Interviewer: What chemical problem does this site pose?

Designer: The target, an F-box domain-containing protein from Glomeromycetes, presents a helical surface where greasy side chains lie among charged and polar ones. A binder has to cover the former without burying the latter unpartnered. Everything said here about structures and binding comes from computation, not measurement.

Interviewer: The target sequence is: MSYIQKNITSGPLAIPELLEKIFINLEYKDLYSCRTVNHQWSIEASRSLLKQKEKDLYENLNFTKGQLDWSKQETTRLHTIINTANYNWETGYDIKNVHIIVNSRITDLIKILPCLIKSSVLRNKFHSQWQDLYKKARTLEKKIDLLYDIYE

The starting design, a 65-residue minibinder, is: MTRRELFKAPAEAIKAGDREAAEAVAAEYMKKIGEDSNDPADERFLRIIKSNERYLKFRFGGEAQ

This is the structural model for those sequences.
């Protein structure tokens, strides 16, 4: 049985559905190597690479959304604390440090969001999602900048 | 590391793109989280430290070489 499988181009392992099941658990490095075996493996490994890149982009966009949601909550909390003027010098110290962290987070997310979409194919598919996140980040940047003048 | 230093260090590491500094800050966060199980008074501090650790891991953890 096993010695017959060295010619995988003509056996059951040439079936796309079986190759897909084998490739779904492989890392990027292994999938790149699979592309060099033969034409059928090259097609299926390239298909699996694209699926994995799509999954990674989706997960990175969802993580970014979570970070922007956190930043929004903290920005709103900062505005509330400041508008009520309900703190002593130690509370004011914590507020200033939280402002620095949140501002840094928003600024960094604005910087990296364009880099998360590199492929033109994946860019078109996720464009609306990405655009919503970028707009949200720019809105938060304006809100957090309003707080900056109070501490300077 | 003091609380003041723990608040500022992630921003400095991210701004500089300094992986080594980010790893050092993440190690201090993990140490502080483990030690601070007996500090009931500063839930906000712990929440912010945990958020920073997750973000540093996102920014630098996937590109480690």
């Amino acid at each position: 049985m096993s010695y017959i499988q060295k010619n995988i181009t003509s056996g059951p392992l040439a079936i796309p559905e079986l190759l897909e099941k084998i490739f779904i658990n492989l890392e990027y490095k292994d999938l790149y190597s699979c592309r060099t075996v033969n034409h059928q493996w090259s097609i299926e490994a390239s298909r699996s690479l694209l699926k994995q890149k799509e999954k990674d982009l989706y997960e990175n966009l969802n993580f970014t959304k979570g970070q922007l949601d956190w930043s929004k909550q903290e920005t709103t909390r900062l505005h509330t604390i400041i508008n009520t003027a309900n703190y002593n010098w130690e509370t004011g110290y914590d507020i200033k440090n939280v402002h620095i962290i949140v501002n840094s987070r928003i600024t960094d997310l604005i910087k990296i969001l364009p880099c998360l979409i590199k492929s033109s194919v994946l860019r078109n598919k996720f464009h609306s999602q990405w655009q919503d996140l970028y707009k949200k980040a720019r809105t938060l940047e304006k809100k957090i900048d309003l707080l900056y003048d109070i501490y300077e | 590391m003091t609380r003041r230093e723990l608040f500022k260090a992630p921003a400095e590491a991210i701004k500089a793109g300094d992986r080594e500094a980010a790893e050092a800050v993440a190690a201090e966060y993990m140490k502080k989280i483990g030690e601070d199980s007996n500090d009931p008074a500063d839930e906000r501090f712990l929440r912010i430290i945990k958020s920073n650790e997750r973000y540093l891991k996102f920014r630098f953890g996937g590109e480690a070489q």

It has no reliable predicted pose. What happens when the binder takes A41P and N52T?

Designer: The pair is expected to help, and this variant becomes the running best. A pose emerges in which T52, on helix 3, hydrogen-bonds to the target's R105. P41 sits in a loop without lasting target contact. Proline may stiffen the loop and threonine may place its hydroxyl well, but their effects cannot be separated here.

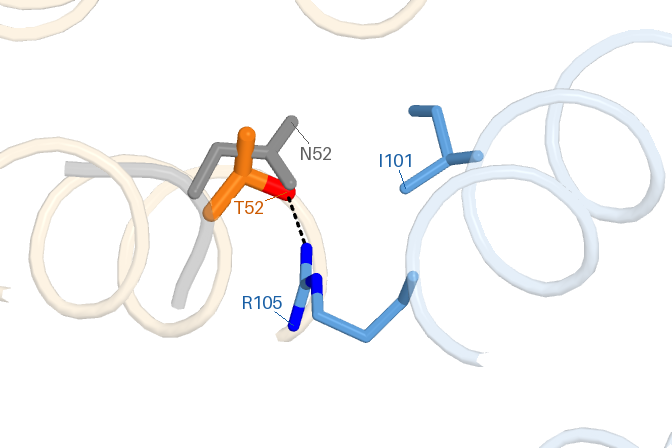
The binder's N52T beside target I101 and R105, with the old side chain gray, the new one orange and target residues blue. Only one of the repeated predictions is pictured each time, with dashes for its possible hydrogen bonds; the description keeps to bonds found in a majority of the models.

Interviewer: What about G62L, further along helix 3?

Designer: Predicted affinity increases, so the swap is kept. Glycine made no lasting contact, whereas leucine rests against the target's L116. The binder's F58 also reaches target I112, and its Q65 meets target D56 and N60. Leucine probably supplies both a hydrophobic contact and a firmer helix end.

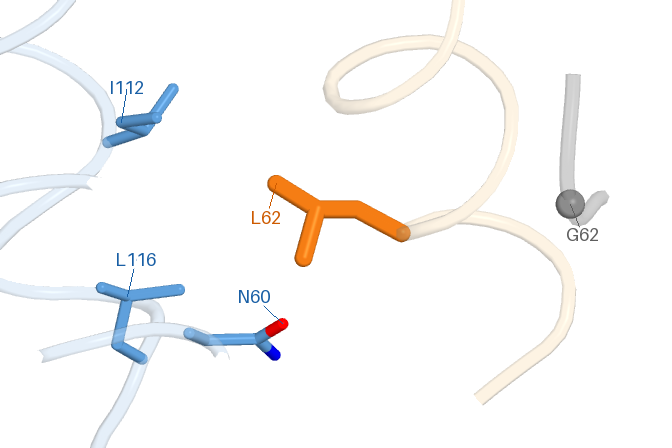
G62L with target N60, I112 and L116.

Interviewer: And S51E with E53L, on the same helix?

Designer: Together they are predicted to be very damaging, and the running best stands. The binder's S51 lay against target W70 and hydrogen-bonded to R105, while its E53 had no regular partner. Now no dependable pose remains. Glutamate may be too large for serine's place despite the positive charge nearby, though either swap could be responsible.

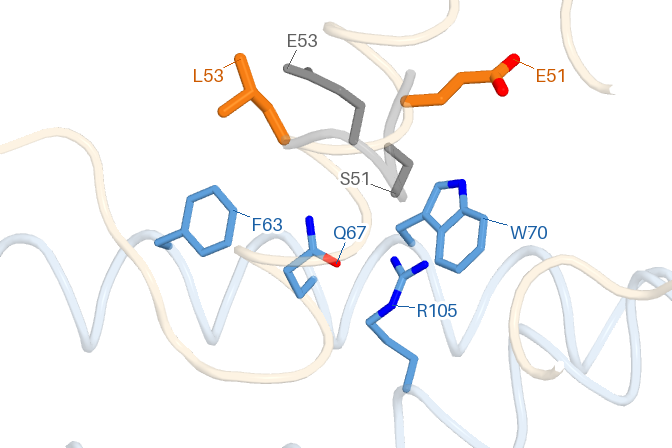
S51E and E53L with target F63, Q67, W70 and R105.

Interviewer: How does F7Q, on helix 1, fare alongside T52N?

Designer: That is expected to hurt badly, so neither is kept. The binder's F7 covered target N97 and I101, and its T52 bonded to R105. The variant has no convincing pose. Losing the ring's nonpolar surface could explain this, as could the return to asparagine at 52.

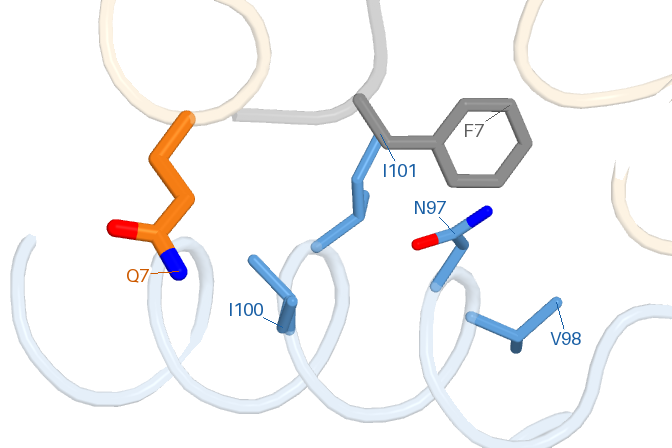
F7Q with target N97, V98, I100 and I101.

Interviewer: What does S51K do by itself?

Designer: Predicted affinity decreases sharply, and the swap is dropped. The binder no longer settles into place. Serine fitted against target W70 while bonding to R105, so lysine probably crowds that spot and brings a positive charge too near the arginine.

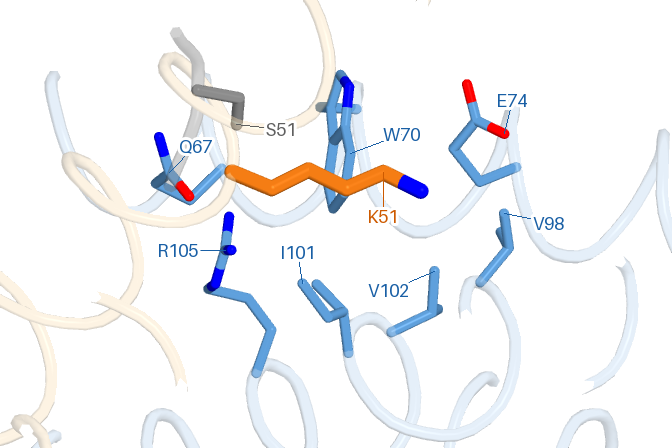
S51K among target residues including W70, E74, I101 and R105.

Interviewer: What about P10F, in helix 1?

Designer: It is predicted to be highly advantageous, and gives the new running best. Proline had no consistent target contact, but phenylalanine lies against the target's I101. The binder's A11 gains target N97 and I100, its K8 moves from I100 to N97, and its Q65 lets go of D56 and N60. The ring likely covers hydrophobic surface, and removing proline may also regularize the helix.

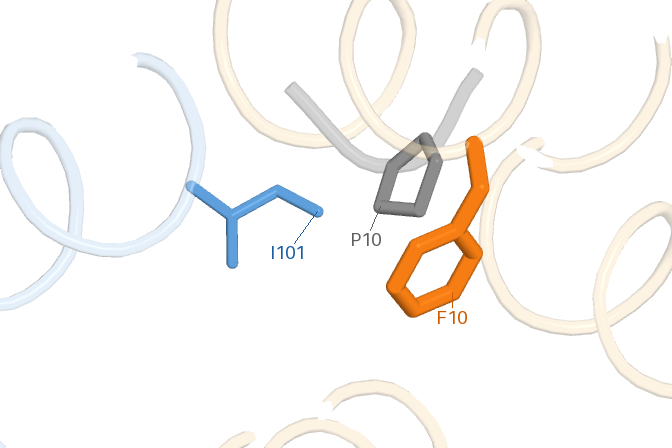
P10F with target I101.

Interviewer: How does S51K behave with F10 in place?

Designer: It is again expected to hurt severely and is rejected. Here the binder's S51 hydrogen-bonds to both W70 and R105 of the target, and with lysine the pose is lost. The improved helix 1 apparently cannot compensate.

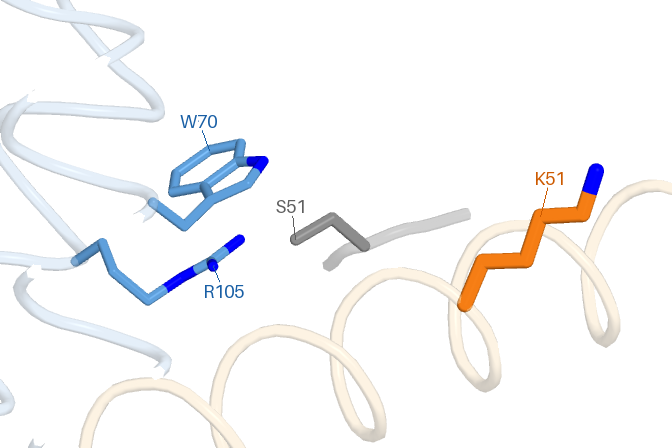
S51K with target W70 and R105.

Interviewer: And Y55M, on helix 3?

Designer: Predicted affinity decreases greatly, so tyrosine stays. It nestles against target Q67, R105, D108 and L109, and hydrogen-bonds to D108. Methionine yields no reliable pose. It is hydrophobic, but lacks the flat ring and hydroxyl that seem to suit this partly polar patch.

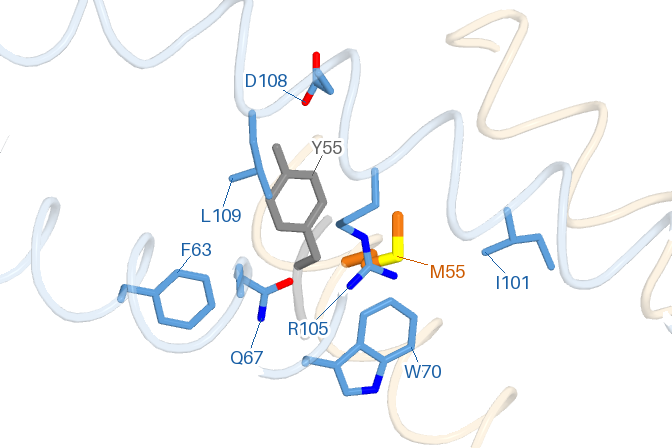
Y55M among target residues including Q67, R105, D108 and L109.

Interviewer: What happens with F45R, earlier in that helix?

Designer: The swap is predicted to be severely damaging and is discarded. The binder's F45 leans on target D94, so arginine might look like a salt-bridge partner, yet no trustworthy pose results. The ring's shape, or its support of the binder's own fold, may matter more than matching the charge.

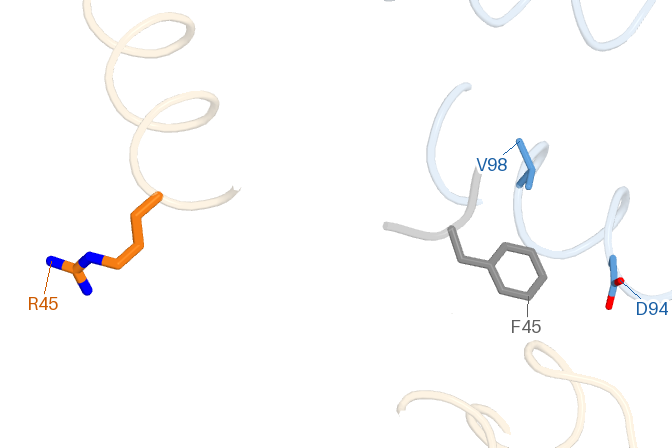
F45R with target D94 and V98.

Interviewer: What if R44N accompanies S51K?

Designer: That is expected to hurt greatly, leaving the running best unchanged. The binder's R44 only grazed target I81, I95 and V98, while its S51 bonded to W70 and R105. The pose disappears, as it does with S51K alone, so this says little about R44N.

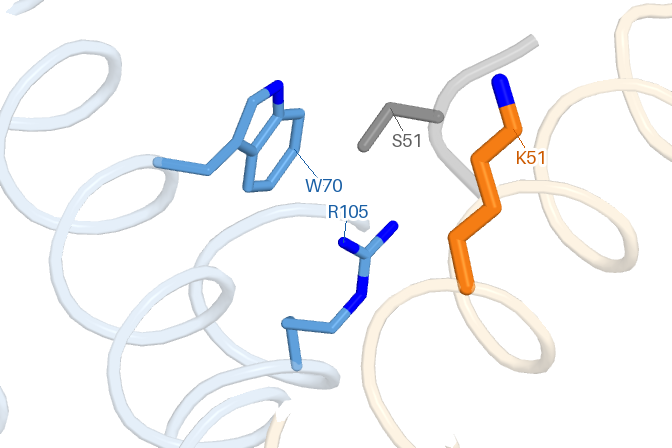
S51K with target W70 and R105.

Interviewer: And K15M on helix 1, with L62F?

Designer: Predicted affinity decreases steeply, and both are dropped. The binder's K15 rested on target I100 and its L62 on target L116, but the variant finds no settled pose. Phenylalanine could be too bulky, or lysine's charge could be useful. The old contacts do not settle which.

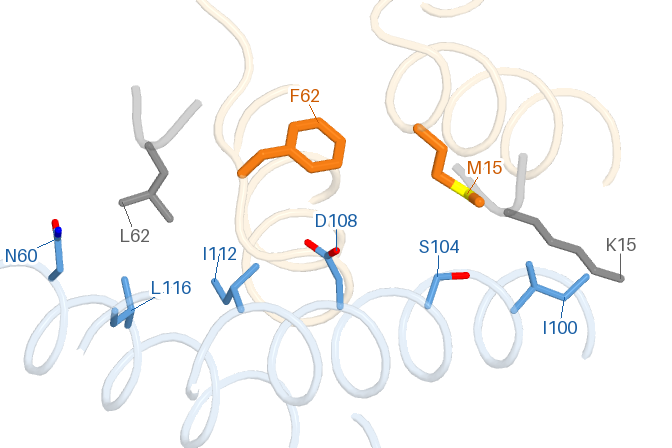
K15M and L62F with target residues including I100, I112 and L116.

Interviewer: How about E35P in helix 2, with I48V in helix 3?

Designer: The pair is predicted to be tolerated, without a gain, so the running best stays. Neither residue at 35 holds on to the target. The binder's I48 touches target W70, V98 and I101, and the shorter valine loses V98 but keeps the others. Staying branched and hydrophobic may be enough.

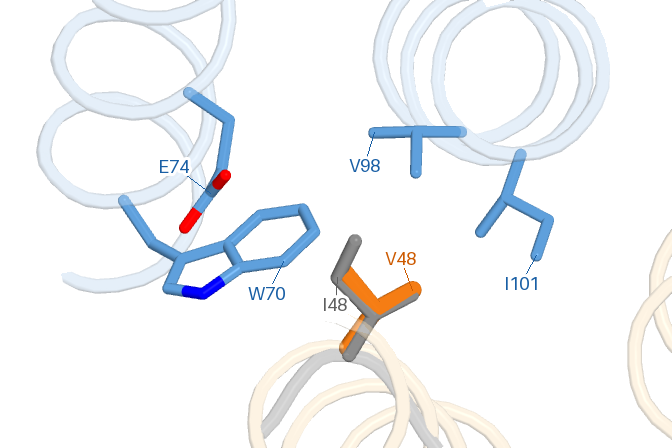
I48V with target W70, E74, V98 and I101.

Interviewer: What does R4Y do, near the start of helix 1?

Designer: Predicted affinity is essentially unchanged, and it is not adopted. Arginine formed salt bridges with target E90 and D94, whereas tyrosine lies against target G92. The binder's R47 also loses its contact with target R77. The salt bridges may be worth little because water competes for them, or the new contact may offset their loss.

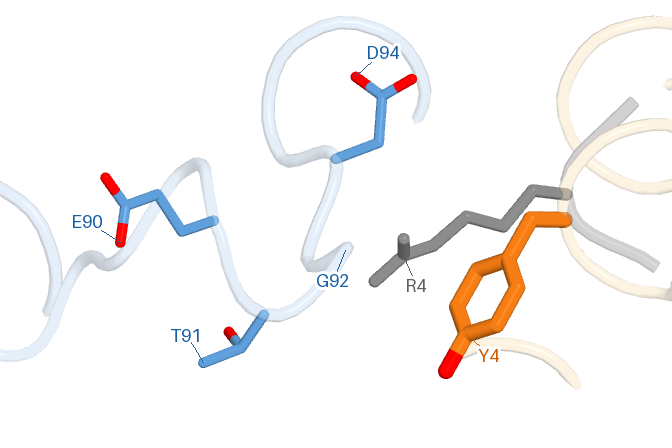
R4Y with target E90, T91, G92 and D94.

Interviewer: And F10N?

Designer: It is expected to hurt a great deal, so F10 remains. The ring covered the target's I101, and asparagine leaves no credible pose. Even proline allowed one, which suggests that a polar amide is unwelcome beside this hydrophobic patch.

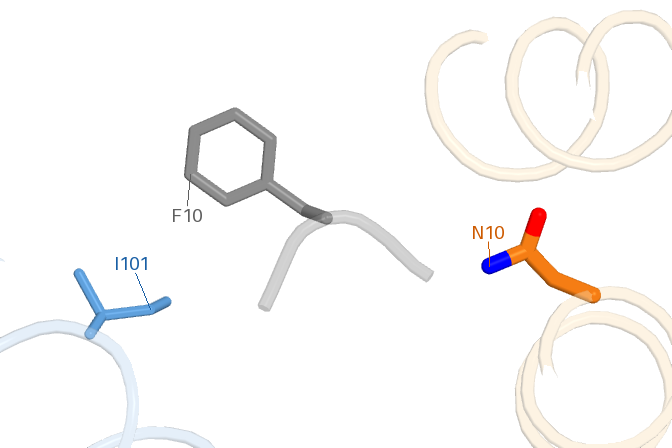
F10N with target I101.

Interviewer: What about K8R on helix 1, with R54L on helix 3?

Designer: They are predicted to be tolerated but bring no advantage, and are not carried forward. Arginine at 8 rests on target N97 as lysine did. The binder's R54 brushed target F63 and Q67, and leucine brushes only F63. A conservative swap and a peripheral one plausibly change little.

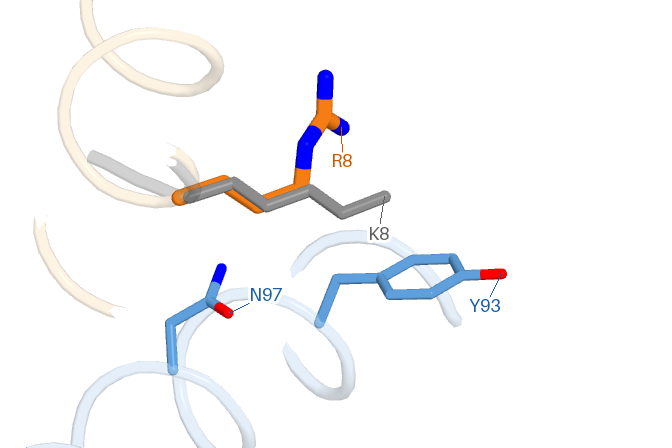
K8R with target Y93 and N97.

Interviewer: How does F45K fare?

Designer: Predicted affinity decreases heavily, and the swap is rejected. Lysine gives up phenylalanine's contact with target D94 and finds no stable replacement. The pose shifts: the binder's R47 loses its salt bridge to target E74 and its contact with R77, and its S51 loses the hydrogen bond to W70. As with arginine, a flexible positive chain seems a poor substitute for the ring.

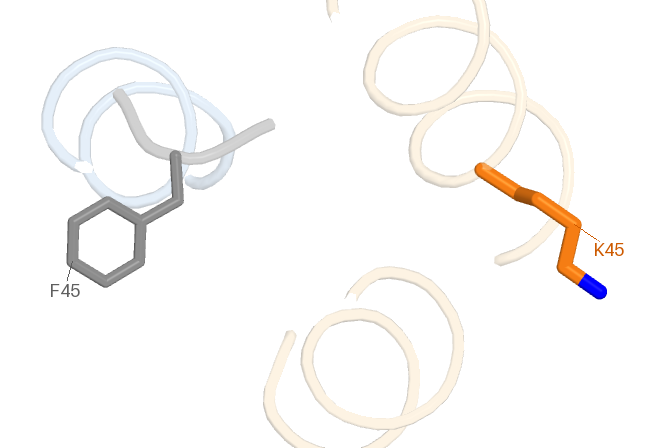
F45K, with no target residue close enough to be drawn.

Interviewer: Which design is best overall?

Designer: The one carrying P10F, A41P, N52T and G62L. It is predicted to bind far better than the start, with a confidently modelled interface.

Its sequence is: MTRRELFKAFAEAIKAGDREAAEAVAAEYMKKIGEDSNDPPDERFLRIIKSTERYLKFRFGLEAQ

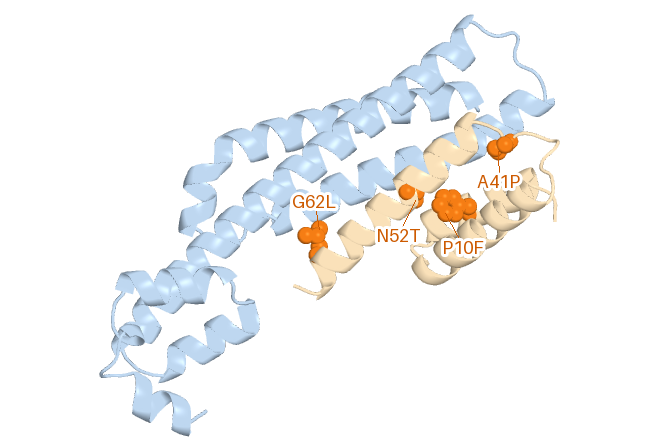
The final complex, with the target pale blue, the binder pale orange and side chains that differ from the start as orange spheres.

Interviewer: What does this target want from a binder?

Designer: The predictions favor nonpolar cover from helices 1 and 3. The binder's F7, F10, A11 and I48 gather around target I101, and its L62 reaches target L116. Phenylalanine is favored at 10 and 45, and leucine over glycine at 62, while 48 appears to accept valine too.

For the polar part, they favor small hydroxyl-bearing residues at binder positions 51 and 52, facing target R105, and tyrosine at 55, bonding to target D108. The binder's R47 and R59 form salt bridges with target E74 and D108, though neither is swapped here. The evidence for F7 and T52 comes only from paired swaps, and positions 4, 8, 35 and 54 look more forgiving.

The predictions argue against a long charged chain at binder position 51, asparagine at 10, methionine at 55, and arginine or lysine at 45, even with an acidic target residue close by.